# Nanobody variants against a Clostridium GGDEF domain-containing protein

Target, a GGDEF domain-containing protein from Clostridium: MNYKELGKERLIEIIEEKEKLIEEFKSLKIKLQYNACMDDVTGVLNRIAGLEILEKTILESARQEENFIICFADIDDFKKVNDVVGHIEGDKILEEVGSILRANIRKTDTVFRIGGDEFIIIFPDTTLQVAKTICSRVCMDIYELKEMYNSNYKIGLSCGLSQYNFNSKISASELIRMADEGMYANKRGKR

Starting binder, a nanobody (VHH): EVQVVESGGGLVQPGGSLRLSCAASGFTFNSSTRIGGWYRQAPGNQHERVAIILSSGVTLYPDSVKGRFTISRDNAKNTGYLQMNSLKSEDTAVYYCAAASRLLHRKSYWGQGTQVTVSS

The two are predicted to dock like this:
Amino acid sequence: MNYKELGKERLIEIIEEKEKLIEEFKSLKIKLQYNACMDDVTGVLNRIAGLEILEKTILESARQEENFIICFADIDDFKKVNDVVGHIEGDKILEEVGSILRANIRKTDTVFRIGGDEFIIIFPDTTLQVAKTICSRVCMDIYELKEMYNSNYKIGLSCGLSQYNFNSKISASELIRMADEGMYANKRGKR
Amino acid sequence: EVQVVESGGGLVQPGGSLRLSCAASGFTFNSSTRIGGWYRQAPGNQHERVAIILSSGVTLYPDSVKGRFTISRDNAKNTGYLQMNSLKSEDTAVYYCAAASRLLHRKSYWGQGTQVTVSS
């Protein structure tokens, strides 16, 4: 199209049409970015988005000289429950756990799904005691949910915490492994 | 002894609203016992859970009612509520509220139910 040959009124119409298309593309981009960051089943962040936030939190920890906590959480016996109830009901359990996790964390905290029945919570600038309190509240809600279901399955949550010390230079992967090991020890001890 | 009484049902047109109430006696809501759920049973169906409110205040809804139903409670009055908006014919059922306890007697206490009929 040769814009130089068009009258002023025609050019204004073209500009208005293009501005409308730009706004439509902006709206679509926002929706696609949201869908790319969220786990469809649980409504928490997905693995990729969550790991990105963890890496940013490590960098910010170094800048601010502030420690932070992560929690690795695993749904107890989820594979056995799935075998009894089927994958559709298993997905509903995951959605409800995701809702409980989101509702219990602070605005500054992040929760994401790292695996099938595994979640990570990031507690920026937070002491171990505060993180334990939040995780205990999550476990209590999941226990209460079990009591209300009147169902033939049992749901629980096991958690392990690890602290990132701002001067430690450990990787995100090492921090997660430490929390996972703590979670596994707690699951075996049932304490 | 614990008693639970549902009320507020009735006949309503599609798109209408109703607010159900649940009065409990024989325990207090300031402990580990709560009016924590609403269930419904349509003719020929099993009970379906339509709302839960946990002691933390977290609410859960199935997709069939999410965005239309709102559970709440008033601990001072020992009363639970279910606000139902944008009612559909498939919402026709007897509605029950349930109280639950964390104690060793993990019992759900149910009332007689209240009939909700959505019909033009």
């Amino acid at each position: 199209m040769n814009y130089k040959e068009l009258g002023k009124e025609r050019l204004i119409e073209i500009i208005e049409e293009k501005e409308k298309l730009i706004e439509e593309f902006k709206s679509l981009k926002i929706k696609l970015q949201y869908n790319a960051c969220m786990d469809d089943v649980t409504g928490v962040l997905n693995r990729i988005a969550g790991l990105e936030i963890l890496e940013k939190t490590i960098l910010e920890s170094a800048r601010q000289e502030e420690n932070f906590i992560i929690c690795f959480a695993d749904i107890d016996d989820f594979k056995k429950v799935n075998d009894v109830v089927g994958h559709i009901e298993g997905d509903k359990i995951l959605e409800e756990v995701g809702s409980i996790l989101r509702a219990n964390i602070r605005k500054t905290d992040t929760v994401f799904r790292i695996g099938g029945d595994e979640f990570i919570i990031i507690f920026p600038d937070t002491t171990l005691q505060v993180a334990k309190t939040i995780c205990s509240r999550v476990c209590m809600d999941i226990y209460e949910l079990k009591e209300m279901y009147n169902s033939n399955y049992k749901i629980g949550l096991s958690c392990g915490l690890s602290q990132y010390n701002f001067n430690s230079k450990i990787s995100a992967s090492e921090l997660i492994r430490m929390a996972d090991e703590g979670m596994y020890a707690n699951k075996r001890g049932k304490r | 002894e614990v008693q639970v009484v549902e009320s507020g049902g009735g006949l309503v047109q599609p798109g209408g609203s109703l607010r159900l109430s649940c009065a409990a006696s024989g325990f207090t809501f300031n402990s580990s016992t709560r009016i924590g759920g609403w269930y419904r049973q349509a003719p020929g169906n099993q009970h379906e859970r339509v709302a839960i409110i946990l002691s933390s205040g977290v609410t859960l809804y199935p997709d069939s009612v999410k965005g239309r139903f709102t559970i709440s409670r008033d601990n001072a009055k020992n009363t639970g509520y279910l606000q139902m908006n944008s009612l559909k014919s498939e919402d026709t059922a007897v509605y029950y509220c349930a109280a639950a306890s964390r104690l060793l007697h993990r019992k759900s206490y149910w009332g007689q139910g209240t009939q909700v009929t959505v019909s033009s």

The site lies mainly on two helical stretches of the target, E89 to A103 and M140 to M148, followed by the loop residue Y149. It mixes hydrophobic side chains (I100, A103, L145, M148) with many acidic ones (including E95, E96, D141, E144 and E147). The starting binder meets this surface through CDR2, part of CDR3 and framework residues such as Y39, R49 and K66.

All structures and outcomes are computed rather than measured, with each effect inferred by comparing predicted interfaces. Each mutant is built on the incumbent, the best design so far, and judged against it. Substitutions are always in the binder, and numbering is sequential along each chain, not by an antibody scheme.

## 1. Positions 35 and 108

The first mutant changes I to F at position 35 in CDR1 and S to P at position 108 in CDR3. Neither original residue has a steady contact with the target. The modelled interaction gets stronger, and both substitutions are carried forward.

F35 also lacks a steady contact, while P108 only grazes target E147, M148 and Y149. Binder R34, however, now packs against E144, hydrogen bonds to its backbone and forms a salt bridge with E147. The benefit may be indirect, through loop positioning, and cannot be assigned to either substitution alone.

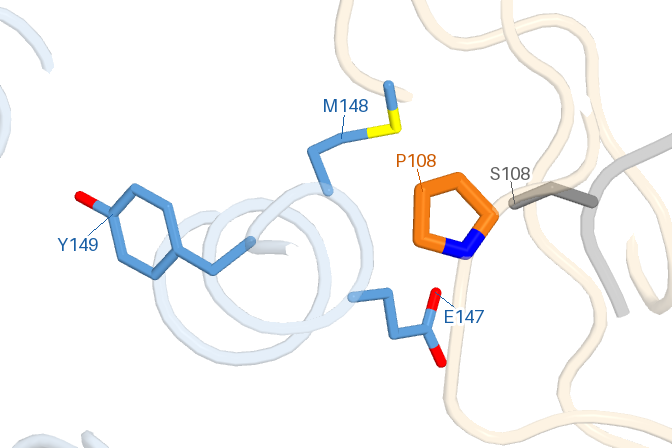
S to P at position 108 beside target E147, M148 and Y149, with the old side chain in gray, the new one in orange and target residues in blue. The close-ups each come from a single predicted structure, whose polar contacts are dashed; the text counts only contacts that most of the models share.

## 2. Positions 105 and 106

Two CDR3 residues with no consistent target contact are replaced: H to G at position 105 and R to A at position 106. The pair is predicted to be tolerated, with essentially no change, and the incumbent stays.

G105 and A106 do not engage the target either, which suggests that these side chains contribute little to this interface.

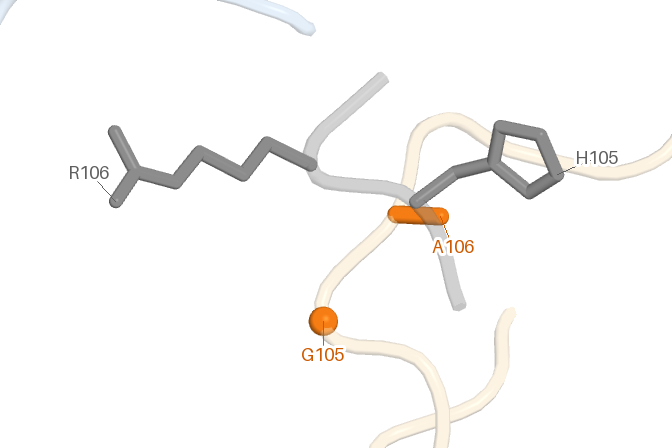
H to G at position 105 and R to A at position 106, with no target residue near enough to draw.

## 3. Positions 55 and 58

This mutant combines S to R at position 55 with V to E at position 58. In CDR2, S55 hydrogen bonds to target E144 through both backbone and side chain, and V58 rests against A103. The modelled interaction gets much weaker, so neither substitution is kept.

R55 forms a salt bridge with E144, while E58 hydrogen bonds to target S99 and pairs with the target's R102. The pose shifts, giving binder I52 and L54 extra packing but removing the contacts of binder R34 with E144 and E147. The new charge pairs apparently fail to compensate for the arrangement they displace.

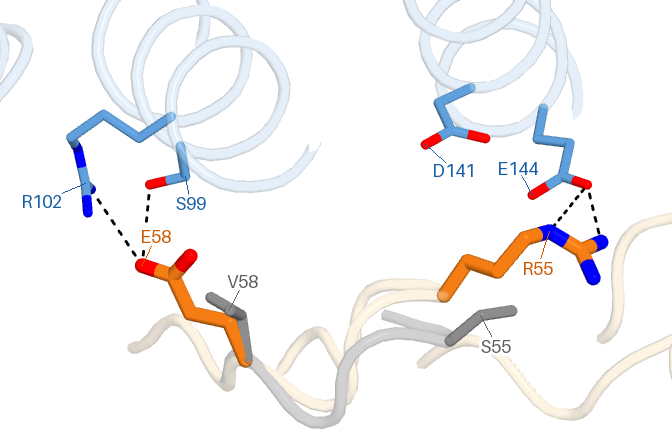
S to R at position 55 and V to E at position 58 near target S99, R102, D141 and E144, with the old binder laid onto the new pose.

## 4. Positions 56 and 106

The substitutions are S to V at position 56, where serine hydrogen bonds to target D141, and R to D at position 106, which has no steady partner. Together they are predicted to be severely damaging and are discarded.

No reliable pose emerges, so the new contacts are unknown. Valine lacks the hydroxyl that suits D141, and aspartate makes the binder more negative against an acidic site. Either could contribute.

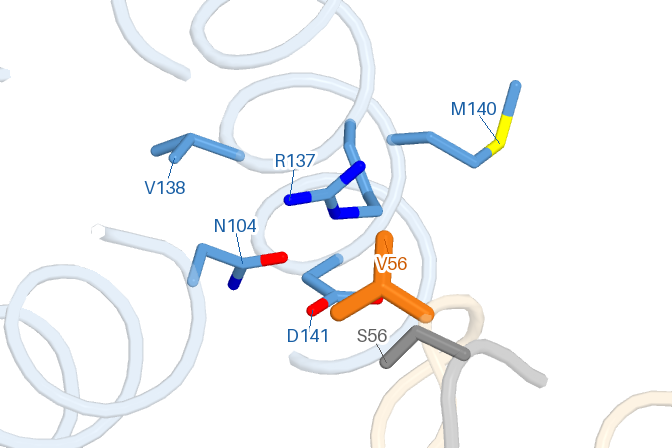
S to V at position 56 near target R137, M140 and D141, with the mutant laid onto the incumbent's pose.

## 5. Positions 37 and 102

Here G to W at position 37 accompanies R to W at position 102. G37 lightly touches target M148, and binder R102 forms a salt bridge with E144. The predicted damage is large, and the incumbent stands.

The mutant cannot be placed on the target with confidence. Tryptophan may not fit the space around a glycine, and at position 102 it removes a charge that complements the target.

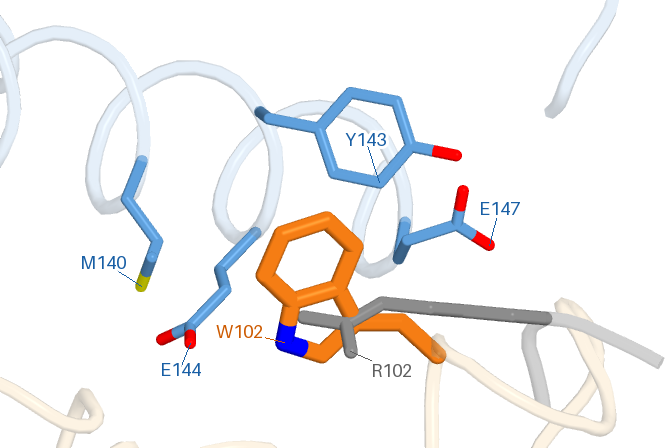
R to W at binder position 102, with target M140, Y143, E144 and E147.

## 6. Positions 56 and 108

This mutant carries S to A at position 56 and P to T at position 108. S56 hydrogen bonds to target D141, while P108 skims E147, M148 and Y149. The modelled interaction weakens sharply, and the pair is dropped.

The binding geometry is uncertain. Alanine is too small for crowding to be a likely cause, leaving the missing hydroxyl or the loss of proline's backbone constraint as plausible reasons.

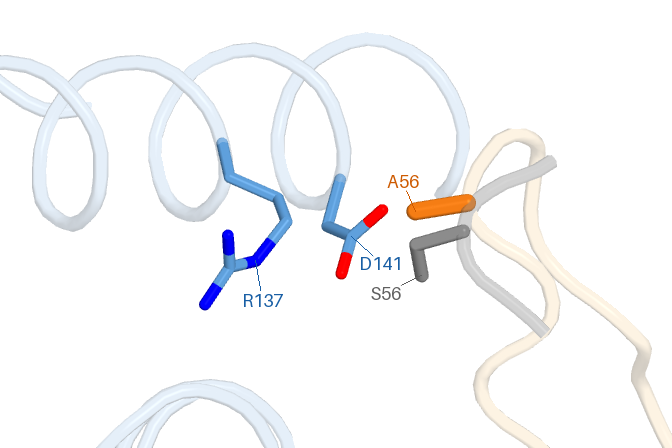
S to A at position 56 near target R137 and D141, with the mutant superposed on the incumbent's pose.

## 7. Positions 54 and 60

Two CDR2 leucines change: L to I at position 54 and L to H at position 60. L54 lies against target I100, D141 and E144, and L60 against E96, I100 and L145. The combination is predicted to be highly damaging and is not retained.

The prediction settles on no dependable pose. Isoleucine branches closer to the backbone than leucine, and histidine is flatter and more polar, so either might disturb the shared packing over I100.

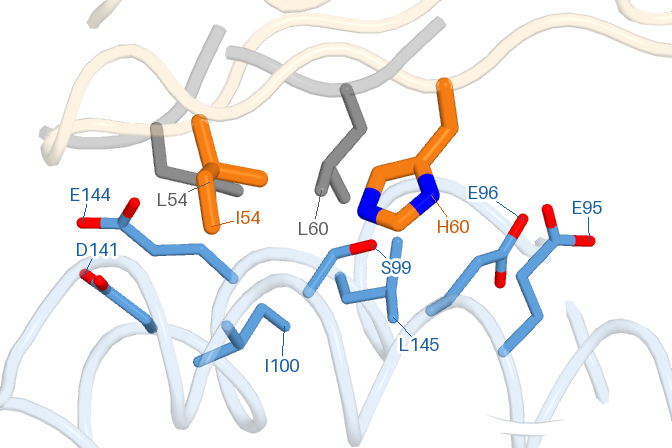
L to I at position 54 and L to H at position 60 among target E96, I100, D141, E144 and L145.

## 8. Positions 52 and 58

The substitutions are I to F at position 52, which contacts target M148, and V to N at position 58, which contacts A103. A much weaker modelled interaction leaves the incumbent in place.

F52 reaches L145 as well as M148, and N58 keeps the A103 contact while adding a hydrogen bond to D141. These contacts do not explain the loss. Strain from the larger ring or the cost of partly burying an amide is possible.

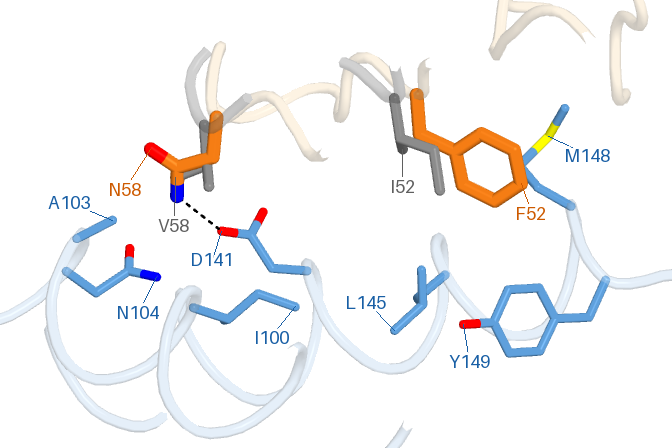
I to F at position 52 and V to N at position 58, with target A103, D141, L145 and M148.

## 9. Positions 37 and 60

This mutant pairs G to R at position 37 with L to F at position 60. G37 sits at the edge of target M148, and L60 covers E96, I100 and L145. The pair is predicted to be very damaging and is set aside.

R37 forms a salt bridge with E147, F60 adds S99 to the leucine's partners, and binder R102 gains packing against M140. However, binder Y39 loses both its packing against M148 and its hydrogen bond to that residue's backbone, and binder R34 loses its bond to the E144 backbone. A bulky residue at position 37 may disrupt the fit around M148, which would also agree with mutant 5.

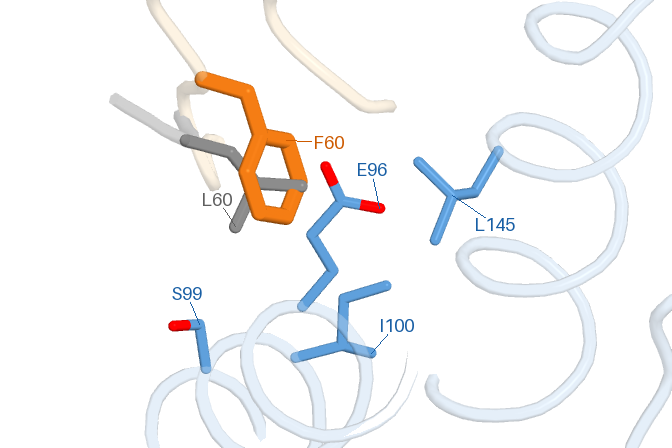
L to F at position 60, with target E96, S99, I100 and L145.

## 10. Positions 36 and 60

Here the changes are G to I at position 36, in marginal contact with target M148, and L to V at position 60, packed against E96, I100 and L145. The modelled interaction gets far weaker, and the incumbent is unchanged.

With no trustworthy pose, the explanation is tentative. Valine may be too short to reach the leucine's partners, while isoleucine adds bulk and restricts the backbone where glycine allows freedom.

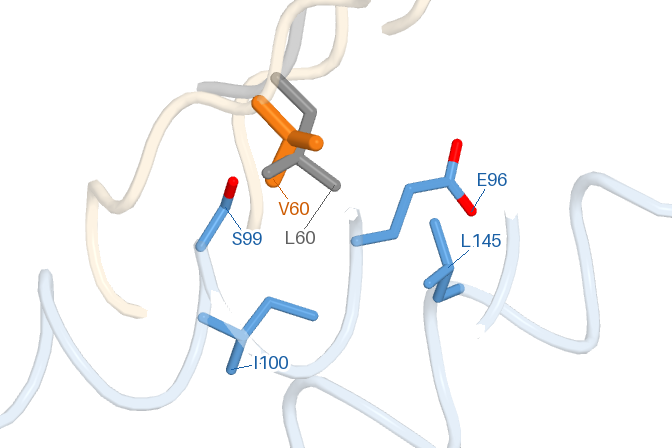
L to V at position 60 beside target E96, S99, I100 and L145.

## 11. Positions 100 and 108

CDR3 receives A to L at position 100 and P to Y at position 108. Both original residues brush target E147 and M148, and P108 also brushes Y149. The mutant is predicted to be damaging, though less so than the preceding one, and is not kept.

L100 remains in light contact, whereas Y108 packs against E147 and M148 and hydrogen bonds to the E147 backbone. Binder R34 loses contacts with E144 and E147, suggesting that the enlarged CDR3 competes with it for this part of the helix.

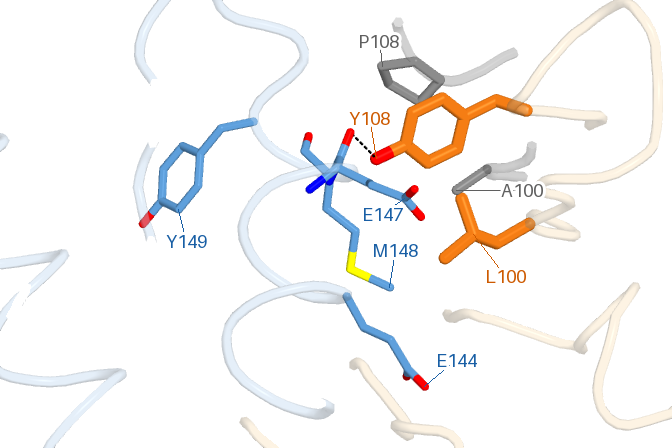
A to L at position 100 and P to Y at position 108, with target E144, E147, M148 and Y149.

## 12. Positions 56 and 60

This mutant has S to L at position 56 and L to I at position 60. The serine bonds to target D141, and the leucine contacts E96, I100 and L145. The modelled interaction is greatly weakened, so both original residues stay.

No pose is well defined. Like valine and alanine, leucine at position 56 cannot offer D141 a side-chain hydrogen bond, although altered branching at position 60 may also matter.

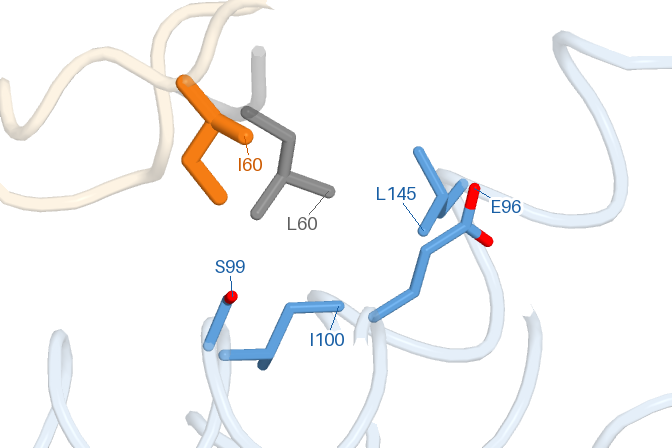
L to I at position 60 near target E96, S99, I100 and L145.

## 13. Positions 34 and 108

The substitutions are R to N at position 34 and P to V at position 108. R34 forms salt bridges with target E144 and E147, packs against E144 and bonds to its backbone; P108 grazes E147, M148 and Y149. The pair is predicted to be advantageous, and this mutant becomes the incumbent.

N34 makes no steady contact, and V108 only brushes E147. Binder F35, present since mutant 1, now packs against E144, E147 and M148. Removing the long arginine may let the ring settle onto the methionine and the nonpolar parts of the glutamates, although the effect of V108 cannot be separated.

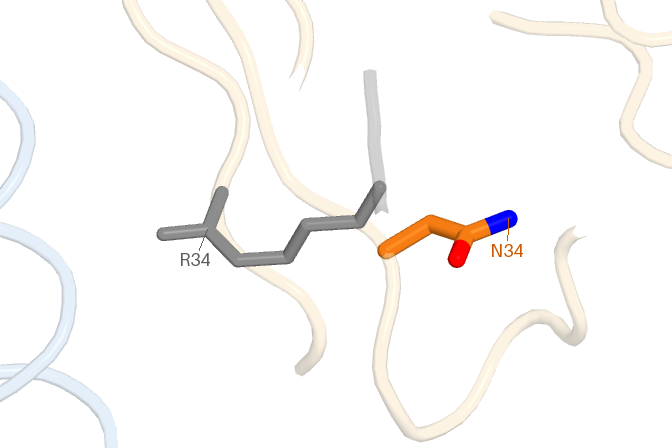
R to N at position 34, with the old binder laid onto the new pose and no target residue close enough to draw.

## 14. Positions 33 and 108

This mutant combines T to S at position 33, which has no steady target contact, with V to P at position 108, which lightly touches target E147. The modelled interaction gets stronger, and both substitutions pass into the incumbent.

S33 has no steady partner either, and P108 skims E147 and M148. Elsewhere, binder R49 gains a salt bridge with E89, while binder R106 loses both a hydrogen bond to Y143 and a close approach to the like-charged K146. Better charge pairing, perhaps aided by a stiffer CDR3, could account for the gain.

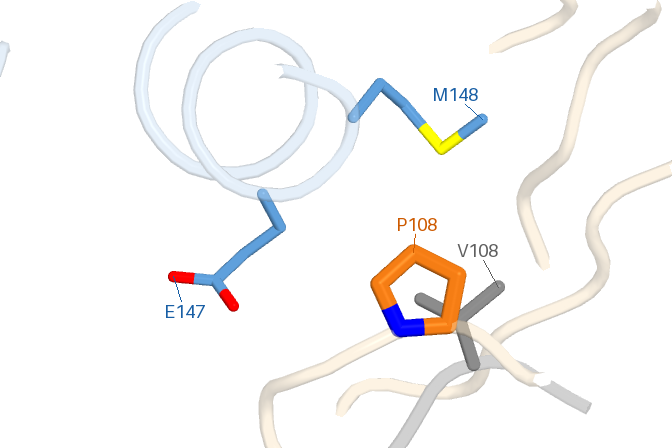
V to P at position 108, with target E147 and M148.

## 15. Positions 55 and 108

Here S to E at position 55 accompanies P to Q at position 108. S55 hydrogen bonds to target E144 through backbone and side chain, and P108 lightly contacts E147 and M148. The result is predicted to be strongly damaging, and the incumbent holds.

E55 keeps the backbone bond but puts a negative charge beside E144, and Q108 just reaches M148. Binder N34 gains a hydrogen bond to E144, but F35 loses its packing against E144, E147 and M148. Repulsion and the lost aromatic contact are both plausible causes.

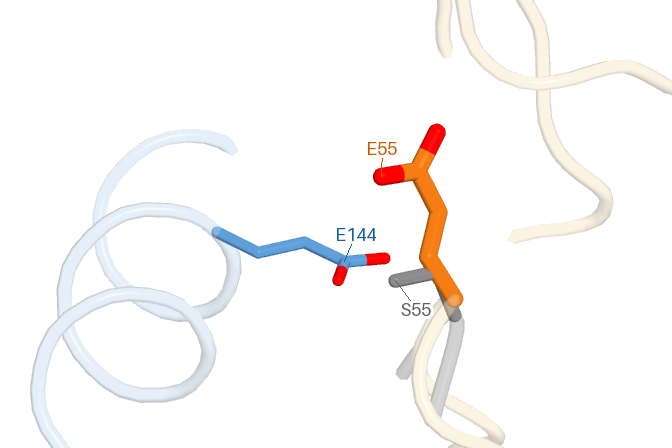
S to E at position 55 beside target E144.

## 16. Positions 98 and 102

The changes are A to I at position 98 and R to Y at position 102. A98 grazes target M148, while binder R102 lies along M140, Y143 and E144 and forms a salt bridge with E144. The modelled interaction gets much weaker, and neither substitution is adopted.

I98 packs against M148, and Y102 preserves the arginine's packing without its salt bridge. Binder S56 gains contact with R137, but binder R49, I52 and L60 lose contact with E89, M148 and E96, respectively. The missing charge, crowding near M148, or both may be responsible.

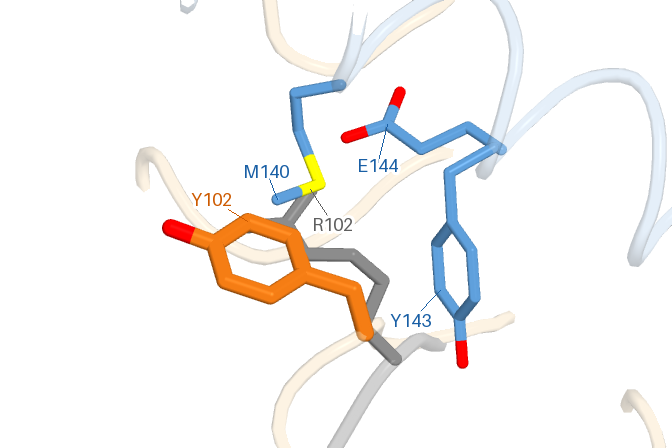
R to Y at binder position 102, with target M140, Y143 and E144.

## Final design and interface preferences

Mutant 14 is the best design overall, with a far stronger predicted interaction than the start. It carries T to S at position 33, R to N at position 34, I to F at position 35 and S to P at position 108.

Final sequence: EVQVVESGGGLVQPGGSLRLSCAASGFTFNSSSNFGGWYRQAPGNQHERVAIILSSGVTLYPDSVKGRFTISRDNAKNTGYLQMNSLKSEDTAVYYCAAASRLLHRKPYWGQGTQVTVSS

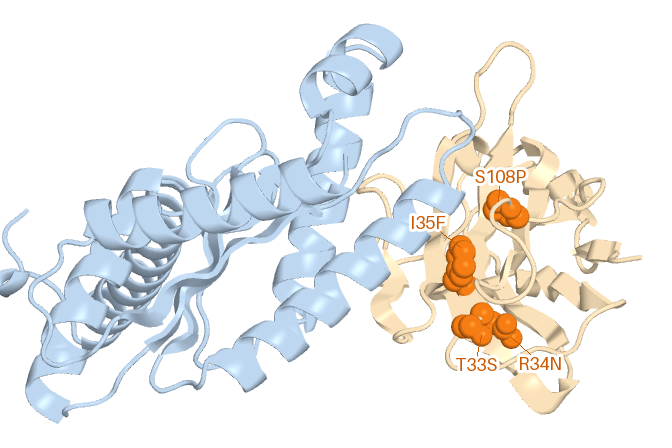
The whole final complex, with the target in pale blue, the binder in pale orange and side chains that differ from the start as orange spheres.

The predictions favor closely fitted hydrophobic side chains over both target helices. Binder F35, Y39 and I52 gather around target M148, with Y39 also bonding to its backbone. Binder L54 and L60 cover target I100, and V58 meets A103.

For the target's acidic residues, they favor small hydrogen bond donors and well-placed positive charges. Binder S55 and S56 bond to E144 and D141, respectively, while binder R102 pairs with E144, R49 with E89 and E96, and K66 with E95. Proline at binder position 108 appears in two advantageous pairs, though it is removed in another.

Because every mutant carries two substitutions, preferences at single positions remain inferences. The predictions disfavor mutants that add bulk at binder positions 36, 37, 98 or 100, reshape the CDR2 hydrophobic residues, replace S55 or S56, or remove the charge at position 102. An added salt bridge or hydrogen bond is not enough by itself, especially where it comes at the expense of existing contacts along target E144 to M148.